Target, a bacterial DUF86 domain-containing protein: MSERNWRLFLLDIRESASRVLEYAGSMSREEFLGDSKTVDAVIRNLAIIGEAAKKVPADIRRRYPAVEWKKMAGLRDIVVHDYFGIDEDIIWDVVSVKMPELLQQIEWLTGELSST

Starting design, an 82-residue minibinder: ESPRLRALRRLYYRYFFAALALEDKALDAVEQIFEAAGISDEALYRRAAGAVDAAFGELFDRMYDFFRRQRERIEEEERRQQ

Folding the sequences together gives this model.
């Protein structure tokens, strides 16, 4: 992979994380889990985040350890390998707790790269 | 959940995950084109990836609505068999 390509994966991660929060960020747990169209849209974007994170080179991930790369990559494995077995509490925790944290990390990294 | 509704839900998710795999391949293709062409313009990339998102978003919306209508039809039929 060229050095330039990993920045494109960051753009994909940021966009999909933003969509998750746009779709579900103001919902209660009951509203979210009762809205199957929104749940499916979130699952779609979690898969995009996980795939993109796996494509970021290991040397870049080591350079920016403040970003939780393994947590992001695990989003794809949860969705692809076990979607009928995904616990509603797990999906809700991702949306309500993890996604705001991950978006802040990616926005921080994007700012660091722009200032250099 | 009746056997027919369970079968419909299983079929829906087979299509759903097939569409996800296609979307991933489409996004990979956009990235590979930008790499091969030596294009580093982030705004242009976002427009191209955004077009993939819009096209697949329409596909996902149409799939969801189609399967929702089938679910409602089966639920109505099963109520009438009471």
């Amino acid at each position: 992979m060229s050095e330039r390509n990993w920045r494109l994966f960051l753009l994909d991660i940021r966009e999909s994380a933003s969509r998750v929060l746009e779709y579900a960020g103001s919902m209660s747990r009951e509203e979210f889990l009762g809205d199957s169209k929104t749940v499916d849209a979130v699952i779609r974007n979690l898969a995009i985040i996980g795939e993109a994170a796996k494509k970021v080179p290991a040397d870049i991930r080591r350079r920016y350890p403040a970003v939780e790369w393994k947590k992001m990559a695990g989003l794809r494995d949860i969705v692809v390998h076990d979607y009928f077995g995904i616990d509603e509490d797990i999906i809700w925790d991702v949306v309500s707790v993890k996604m705001p944290e991950l978006l802040q990390q990616i926005e921080w990294l994007t700012g660091e790269l722009s200032s250099t | 959940e009746s056997p027919r509704l369970r079968a419909l839900r299983r079929l829906y998710y087979r299509y759903f995950f097939a569409a996800l795999a296609l979307e991933d391949k489409a996004l990979d293709a956009v990235e590979q084109i930008f790499e091969a062409a030596g294009i580093s313009d982030e705004a242009l990339y976002r427009r191209a990836a955004g077009a993939v998102d819009a096209a697949f978003g329409e596909l996902f919306d149409r799939m969801y609505d189609f399967f929702r209508r089938q679910r409602e039809r089966i639920e109505e039929e099963e109520r009438r068999q009471q």

The site lay along the target's helices and mixed nonpolar side chains (Leu8, Phe9, Ile43, Ile48, Val79) with charged ones (Asp12, Lys37, Asp40, Arg44, Glu51, Lys55). The binder covered it with two helices joined by a loop, and both helices touched target Arg44.

All structures and outcomes here were computed rather than measured, with each edit's effect inferred from how a model rated the predicted interface. Each variant was made from the best design so far, the incumbent, and compared with it. Edits always refer to binder positions.

## Variant 1: F17Y

F17Y made predicted binding far weaker. In helix 1, binder Phe17 had rested against target Val79 and Tyr83, but with tyrosine the binder could not be placed reliably. The only addition was a hydroxyl, which suggests that this largely nonpolar patch had little tolerance for extra length or polarity. The starting design remained the incumbent.

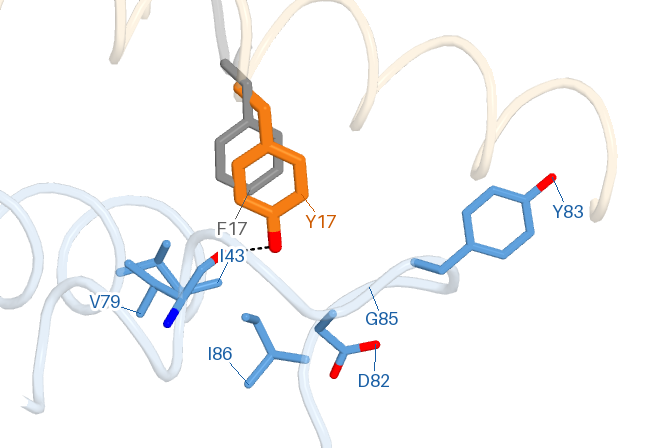
F17Y near target Ile43, Val79 and Tyr83, with the old side chain gray, the new one orange and target residues blue. Throughout, dashed lines are the polar contacts of just the one model drawn; the discussion ignores those that don't recur across predictions.

## Variant 2: L20W

The L20W variant looked like a large step backward in the prediction and was dropped. Binder Leu20, in helix 1, had lain against target Arg44. No dependable pose emerged for the variant, so crowding by the much larger indole ring is only a plausible explanation.

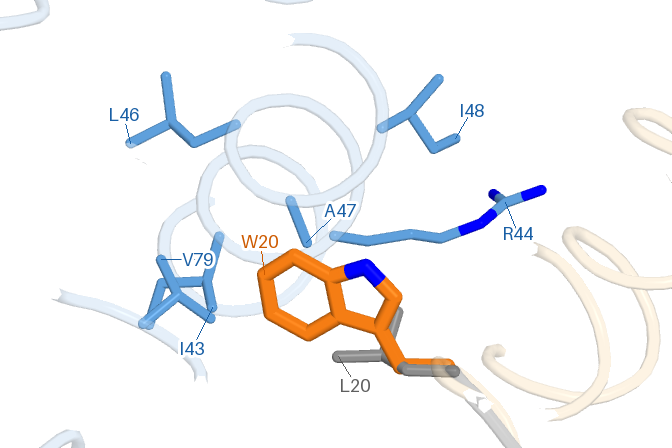
L20W overlaid on the incumbent's pose, near target Ile43, Arg44 and Ala47.

## Variant 3: Y45V and R46Q

All told, the variant with Y45V and R46Q was predicted to bind far more weakly. In helix 2, binder Tyr45 had touched target Leu8 and hydrogen-bonded to target Asp12, while binder Arg46 formed a salt bridge with target Glu15. Valine lacks tyrosine's reach and hydroxyl, and glutamine lacks arginine's charge. The new complex was too uncertain to show which loss mattered, and neither edit was kept.

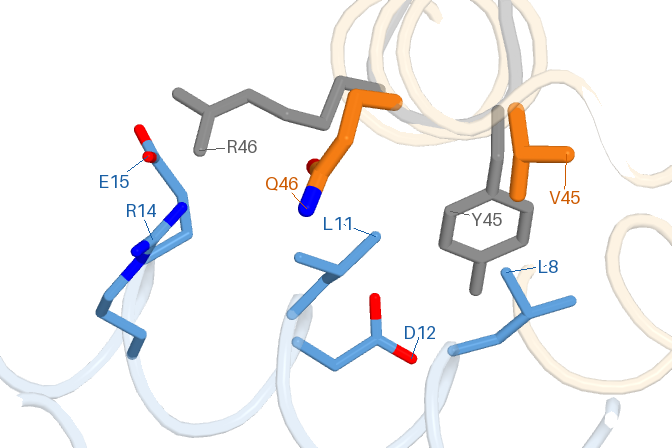
Y45V and R46Q overlaid on the incumbent's pose, near target Leu8, Asp12 and Glu15.

## Variant 4: F60D and Y64Q

Together, F60D and Y64Q made modelled binding much weaker, and both were discarded. Further along helix 2, binder Phe60 had leaned on target Arg44, and binder Tyr64 had covered target Ser36 and Lys37, hydrogen-bonding to the serine. The variant had no trustworthy placement. Losing two rings probably cost packing surface, though the pair could not apportion the damage.

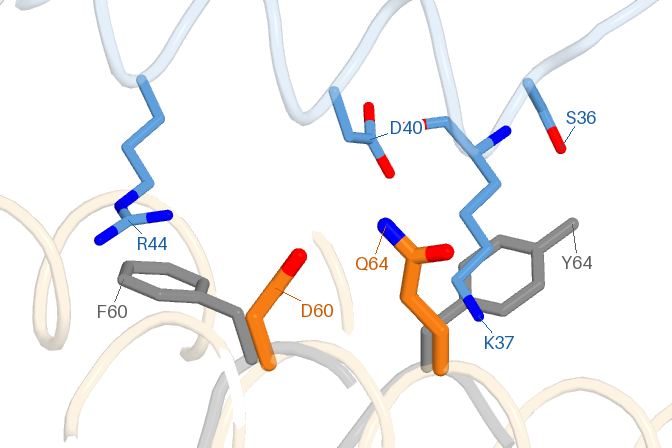
F60D and Y64Q overlaid on the incumbent's pose, near target Ser36, Lys37 and Arg44.

## Variant 5: F17W

In the model, F17W looked like a step backward and was not kept. Binder Trp17 retained the contacts with target Val79 and Tyr83 and added Val80, but the distant salt bridge from binder Arg46 to target Glu15 disappeared. Like tyrosine, tryptophan is larger than phenylalanine and carries a polar group, so it may have fitted less well despite touching more.

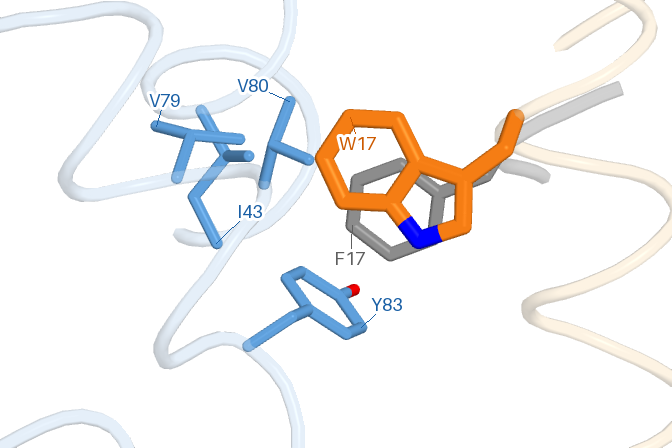
F17W beside target Ile43, Val79, Val80 and Tyr83.

## Variant 6: Y64Q

The Y64Q variant was computed to bind far more weakly and was set aside. With binder Phe60 intact, removing the ring that lay over target Ser36 and Lys37 was enough to leave the pose uncertain. Glutamine can also form hydrogen bonds, so the ring's flat, rigid shape probably mattered.

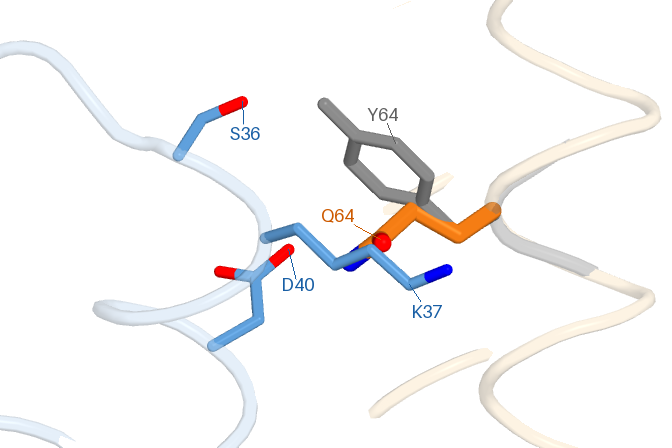
Y64Q overlaid on the incumbent's pose, near target Ser36, Lys37 and Asp40.

## Variant 7: L20Y and E42M

L20Y with E42M made predicted binding far weaker, and the incumbent stood. Binder Leu20 had contacted target Arg44, and binder Glu42, early in helix 2, had contacted target Leu11. The new contacts could not be read with confidence. Another poor result with an aromatic at position 20 fitted the idea of limited room, although E42M may have contributed.

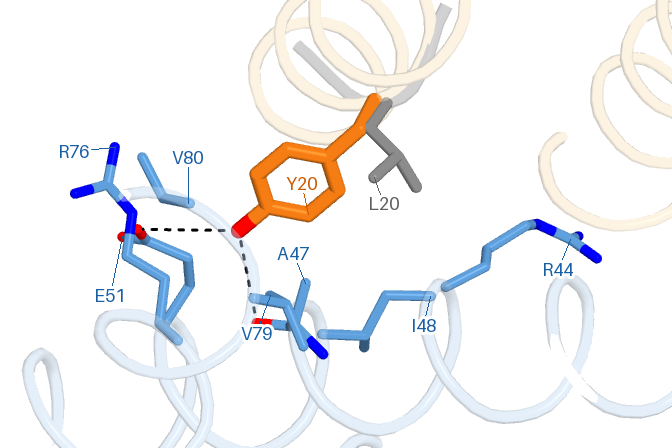
L20Y among target Arg44, Ala47, Ile48 and Val79.

## Variant 8: I39D and F56R

Frankly, the variant with I39D and F56R looked like a major predicted setback, and it was dropped. Binder Ile39, in the loop, had made no consistent target contact, and binder Phe56, in helix 2, only grazed target Arg44. Those contacts did not explain why the variant lacked a credible pose. Charges replacing nonpolar side chains may have disturbed the binder's own fold.

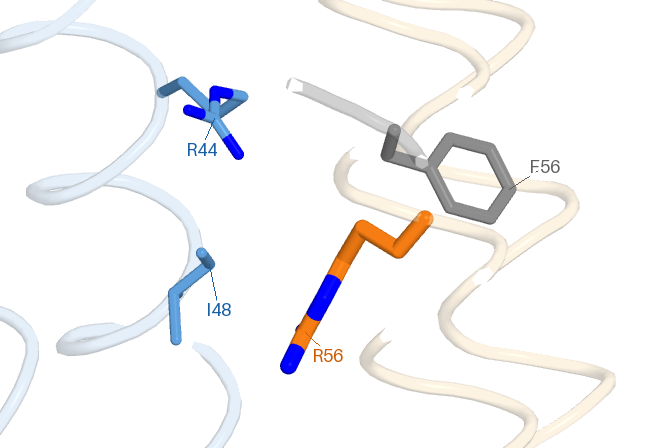
F56R beside target Arg44 and Ile48.

## Variant 9: F16G

The F16G variant was expected to bind far more weakly and was not carried forward. In helix 1, binder Phe16 had sat against target Asp40 and Ile43, and without it the model found no convincing arrangement. Glycine removes the whole side chain and tends to destabilize helices, either of which could have been responsible.

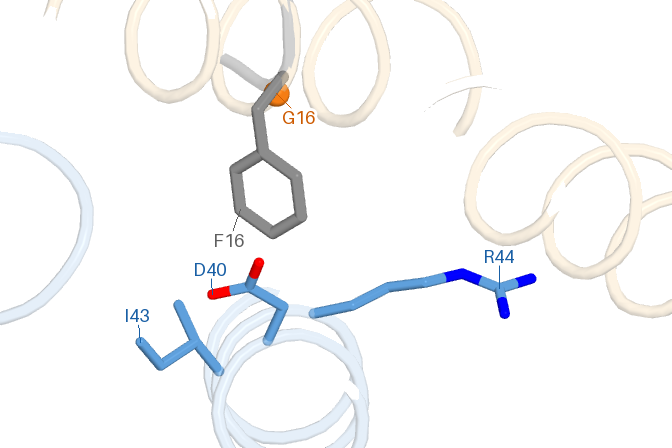
F16G overlaid on the incumbent's pose, near target Asp40, Ile43 and Arg44.

## Variant 10: F16R

F16R made computed binding much weaker, leaving the starting design in place. Arginine might in principle have paired with target Asp40, but no reliable pose appeared. Read alongside F16G, this suggested that the position needed nonpolar bulk against target Ile43, which a long charged side chain could not supply.

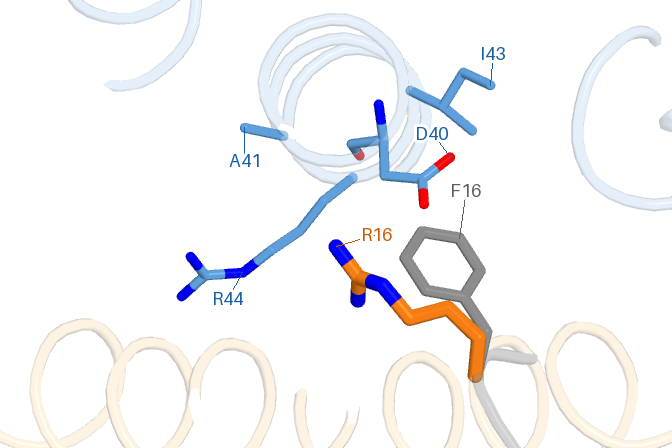
F16R overlaid on the incumbent's pose, near target Asp40, Ile43 and Arg44.

## Variant 11: L27R

The L27R variant looked like a large improvement in the prediction and became the incumbent. Binder Leu27, in helix 1, had touched target Ile48. Arginine kept that contact and added a salt bridge to target Asp12, probably succeeding because its hydrocarbon stem could pack while its tip reached the acid. Binder Phe17 also picked up target Val80.

The gain came despite the like charge of target Arg19 nearby. It also outweighed the loss of binder Asp24's salt bridge to target Lys55, and of packing by binder Glu31 and Asp53 on target Leu8 and Arg19, respectively.

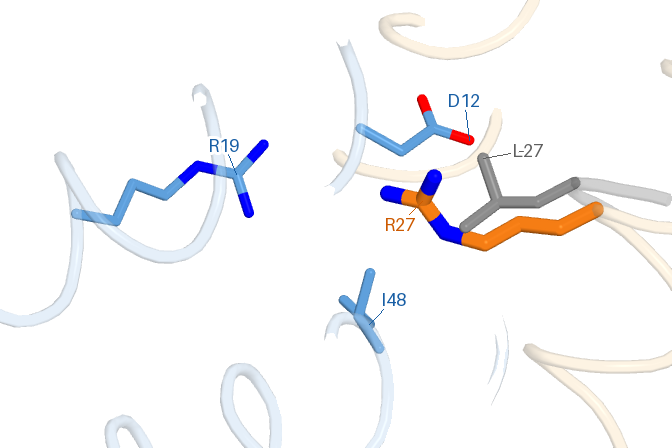
L27R among target Asp12, Arg19 and Ile48.

## Variant 12: D24L

All told, the D24L variant was predicted to bind more strongly, and the edit joined L27R in the incumbent. In helix 1, binder Asp24 had been left beside the like-charged target Glu51 with no compensating salt bridge. Leucine nestled against target Ile48 and Glu51, plausibly relieving repulsion while burying more nonpolar surface. Binder Tyr13 also gained packing against target Asp40, and binder Phe17 against target Ile43.

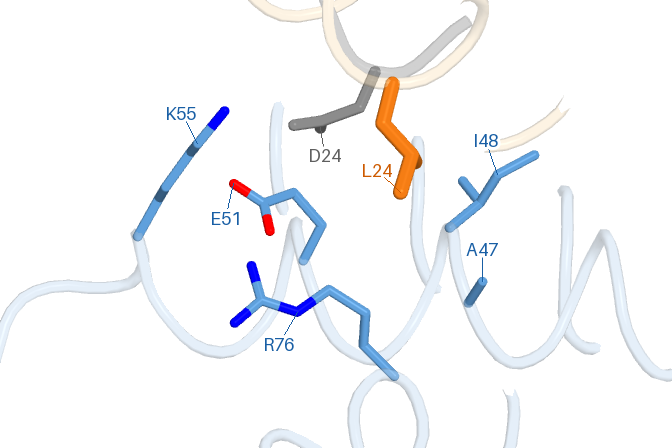
D24L among target Ala47, Ile48, Glu51 and Lys55.

## Variant 13: R68E

R68E made essentially no difference to modelled binding and was not adopted. Neither arginine nor glutamate at this position, late in helix 2, held a lasting contact with the target, which probably explains why a full charge reversal was tolerated.

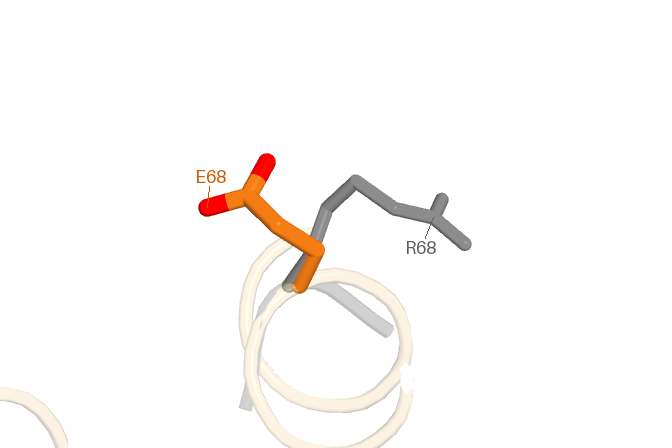
R68E, with no target residue close enough to be drawn.

## Variant 14: E31F and A49T

The variant with E31F and A49T looked like a predicted improvement, and both edits entered the incumbent. Binder Glu31, in helix 1, had touched target Phe9 and paired with target Lys55, but sat near the like-charged target Asp12. Phenylalanine gave up the salt bridge and spread over target Asn5, Leu8 and Phe9. In helix 2, binder Ala49 had lacked a steady contact, and Thr49 only brushed target Asp12.

Elsewhere, binder Glu35 gained hydrogen bonds to target Ser2 and Asn5, and binder Arg46 formed a salt bridge with target Glu15. Removing an acid from a partly nonpolar patch was a plausible benefit, but neither edit was tested alone.

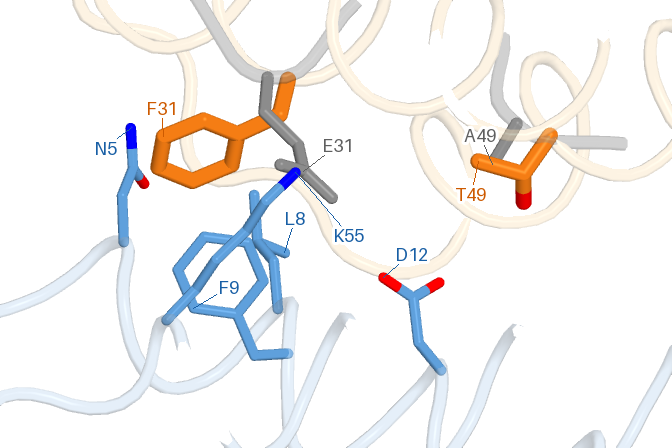
E31F and A49T near target Asn5, Leu8, Phe9 and Asp12.

## Variant 15: Y13H

The Y13H variant was computed to bind about as well as the incumbent, which stayed. Binder Tyr13, in helix 1, had hydrogen-bonded to target Asp40, whereas histidine lay against target Asp82. Binder Phe17 also lost touch with target Ile43. The hydrogen bond seemed either dispensable or offset by the new contact.

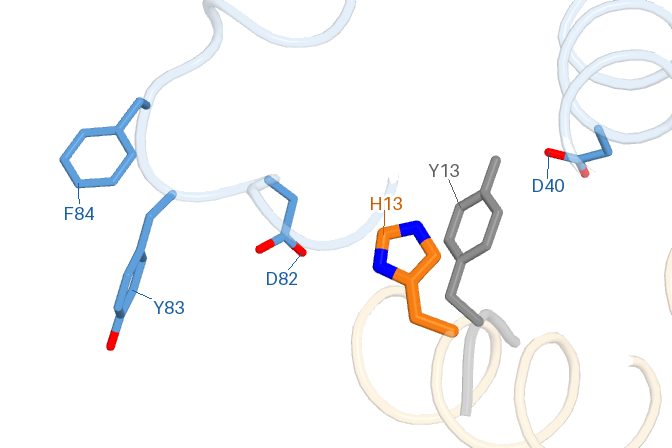
Y13H near target Asp40, Asp82, Tyr83 and Phe84.

## Variant 16: I39L and E42Q

I39L with E42Q left predicted binding much the same, and neither was kept. Binder loop residue 39 hydrogen-bonded to target Asn5 through its backbone, which leucine preserved. Binder Gln42 met target Leu11 as glutamate had, suggesting that the charge was unimportant there. The salt bridge from binder Asp53 to target Arg44 was lost at no evident net cost.

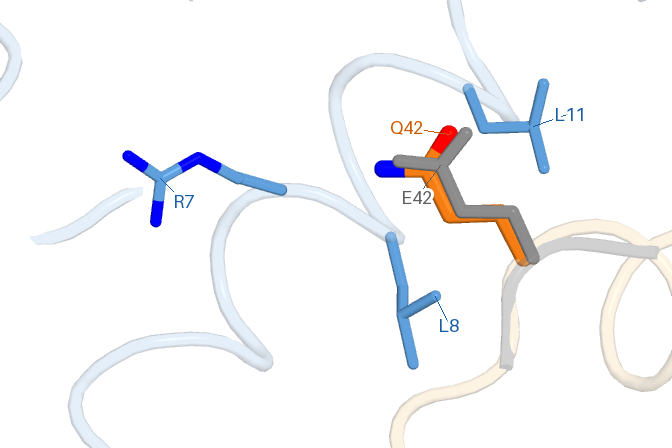
E42Q beside target Arg7, Leu8 and Leu11.

## Variant 17: E23Q and F31A

Honestly, the variant with E23Q and F31A looked like a wash in the model, so the incumbent stood. In helix 1, binder Glu23 had formed a salt bridge with target Arg44, while glutamine only skimmed target Arg44 and Ile48. Binder Ala31 kept just the contact with target Phe9. Binder Phe17 lost target Ile43 and Val79, and binder Asp53 lost its bridge to target Arg44.

The contacts did not explain why so much could go unpunished. The result did caution against crediting the earlier gain from E31F and A49T to the aromatic ring itself.

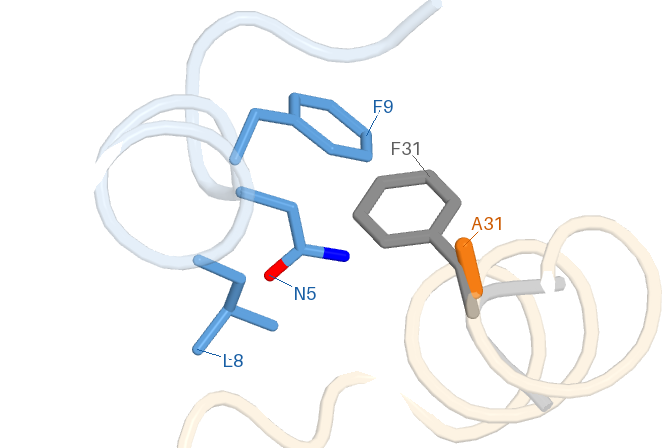
F31A beside target Asn5, Leu8 and Phe9.

## Variant 18: E35Y and E42Y

Overall, the variant with E35Y and E42Y was expected to bind much like the incumbent and was not adopted. Late in helix 1, binder Tyr35 traded glutamate's hydrogen bonds to target Ser2 and Asn5 for packing against that asparagine. Binder Tyr42 reached target Arg7 and Leu8 as well as Leu11. Binder Phe17 lost target Val79, and binder Asp53 no longer paired with target Arg44. Gains and losses may have cancelled.

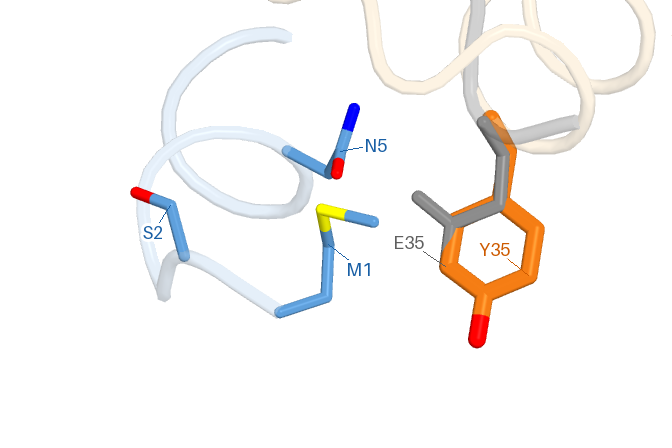
E35Y beside target Met1, Ser2 and Asn5.

## Variant 19: S40E and Y64H

S40E with Y64H made no appreciable difference to predicted binding, and neither was kept. In the loop, binder Glu40 rested on target Arg4, which serine had only grazed. Binder His64 preserved the hydrogen bond to target Ser36 and the packing against Lys37. Unlike glutamine, histidine offers a polar group on a flat ring, which may explain its tolerance in this pair, though the incumbent had also changed since Y64Q. Binder Tyr13, Ile39 and Asp53 lost their polar links to target Asp40, Asn5 and Arg44, respectively.

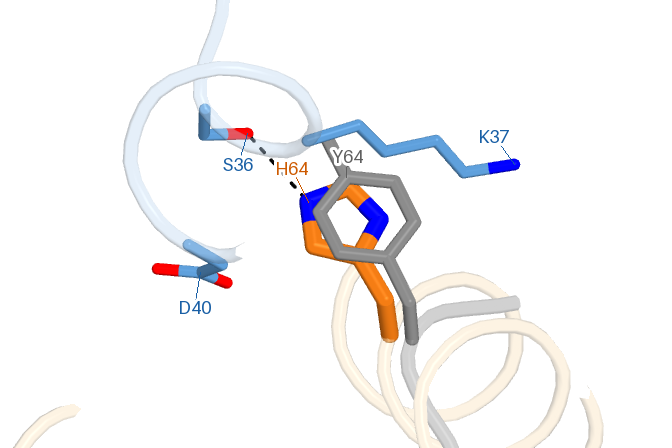
Y64H beside target Ser36, Lys37 and Asp40.

## The best design

The best design carried D24L, L27R, E31F and A49T. It ranked far above the start, and its interface was predicted with confidence.

Final sequence: ESPRLRALRRLYYRYFFAALALELKARDAVFQIFEAAGISDEALYRRATGAVDAAFGELFDRMYDFFRRQRERIEEEERRQQ

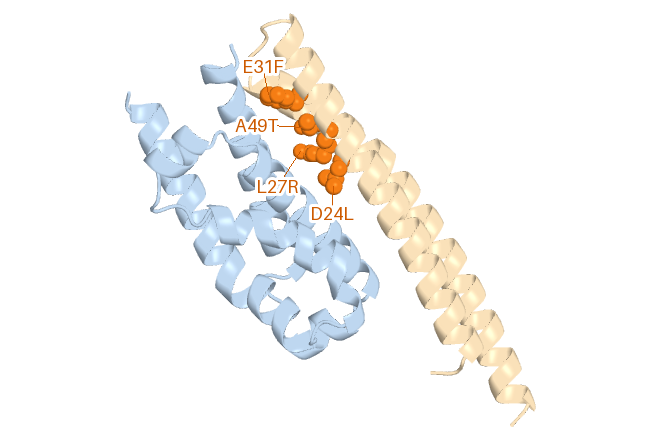
The whole final complex, with the target pale blue, the binder pale orange and side chains that differ from the start as orange spheres.

## What this target wants from a binder

On binder helix 1, the predictions favored a closely fitted nonpolar strip: phenylalanine at 16 and 17 and leucine at 20, facing target Ile43, Arg44, Ala47, Val79 and Val80. Leucine at 24 extended that strip over target Ile48 and was preferred to an acid beside target Glu51. The largest gain came from arginine at 27, which both touched target Ile48 and paired with target Asp12. An uncharged residue at 31 appeared to suit target Phe9, though that evidence came only from paired edits.

On helix 2, the predictions favored a hydrogen-bonding ring at 64, against target Ser36 and Lys37. Binder Tyr45, Arg46, Phe56 and Phe60, along with a nonpolar loop residue at 39, seemed worth preserving, but none was tested alone. Binder positions 13, 23, 35, 40, 42 and 68 each accepted a substitution with little net change, mostly in pairs.

The edits to avoid, by these predictions, were glycine or arginine at 16, larger aromatics at 17 or 20, and glutamine at 64. Matching the local shape and charge appeared to matter more than simply adding contacts.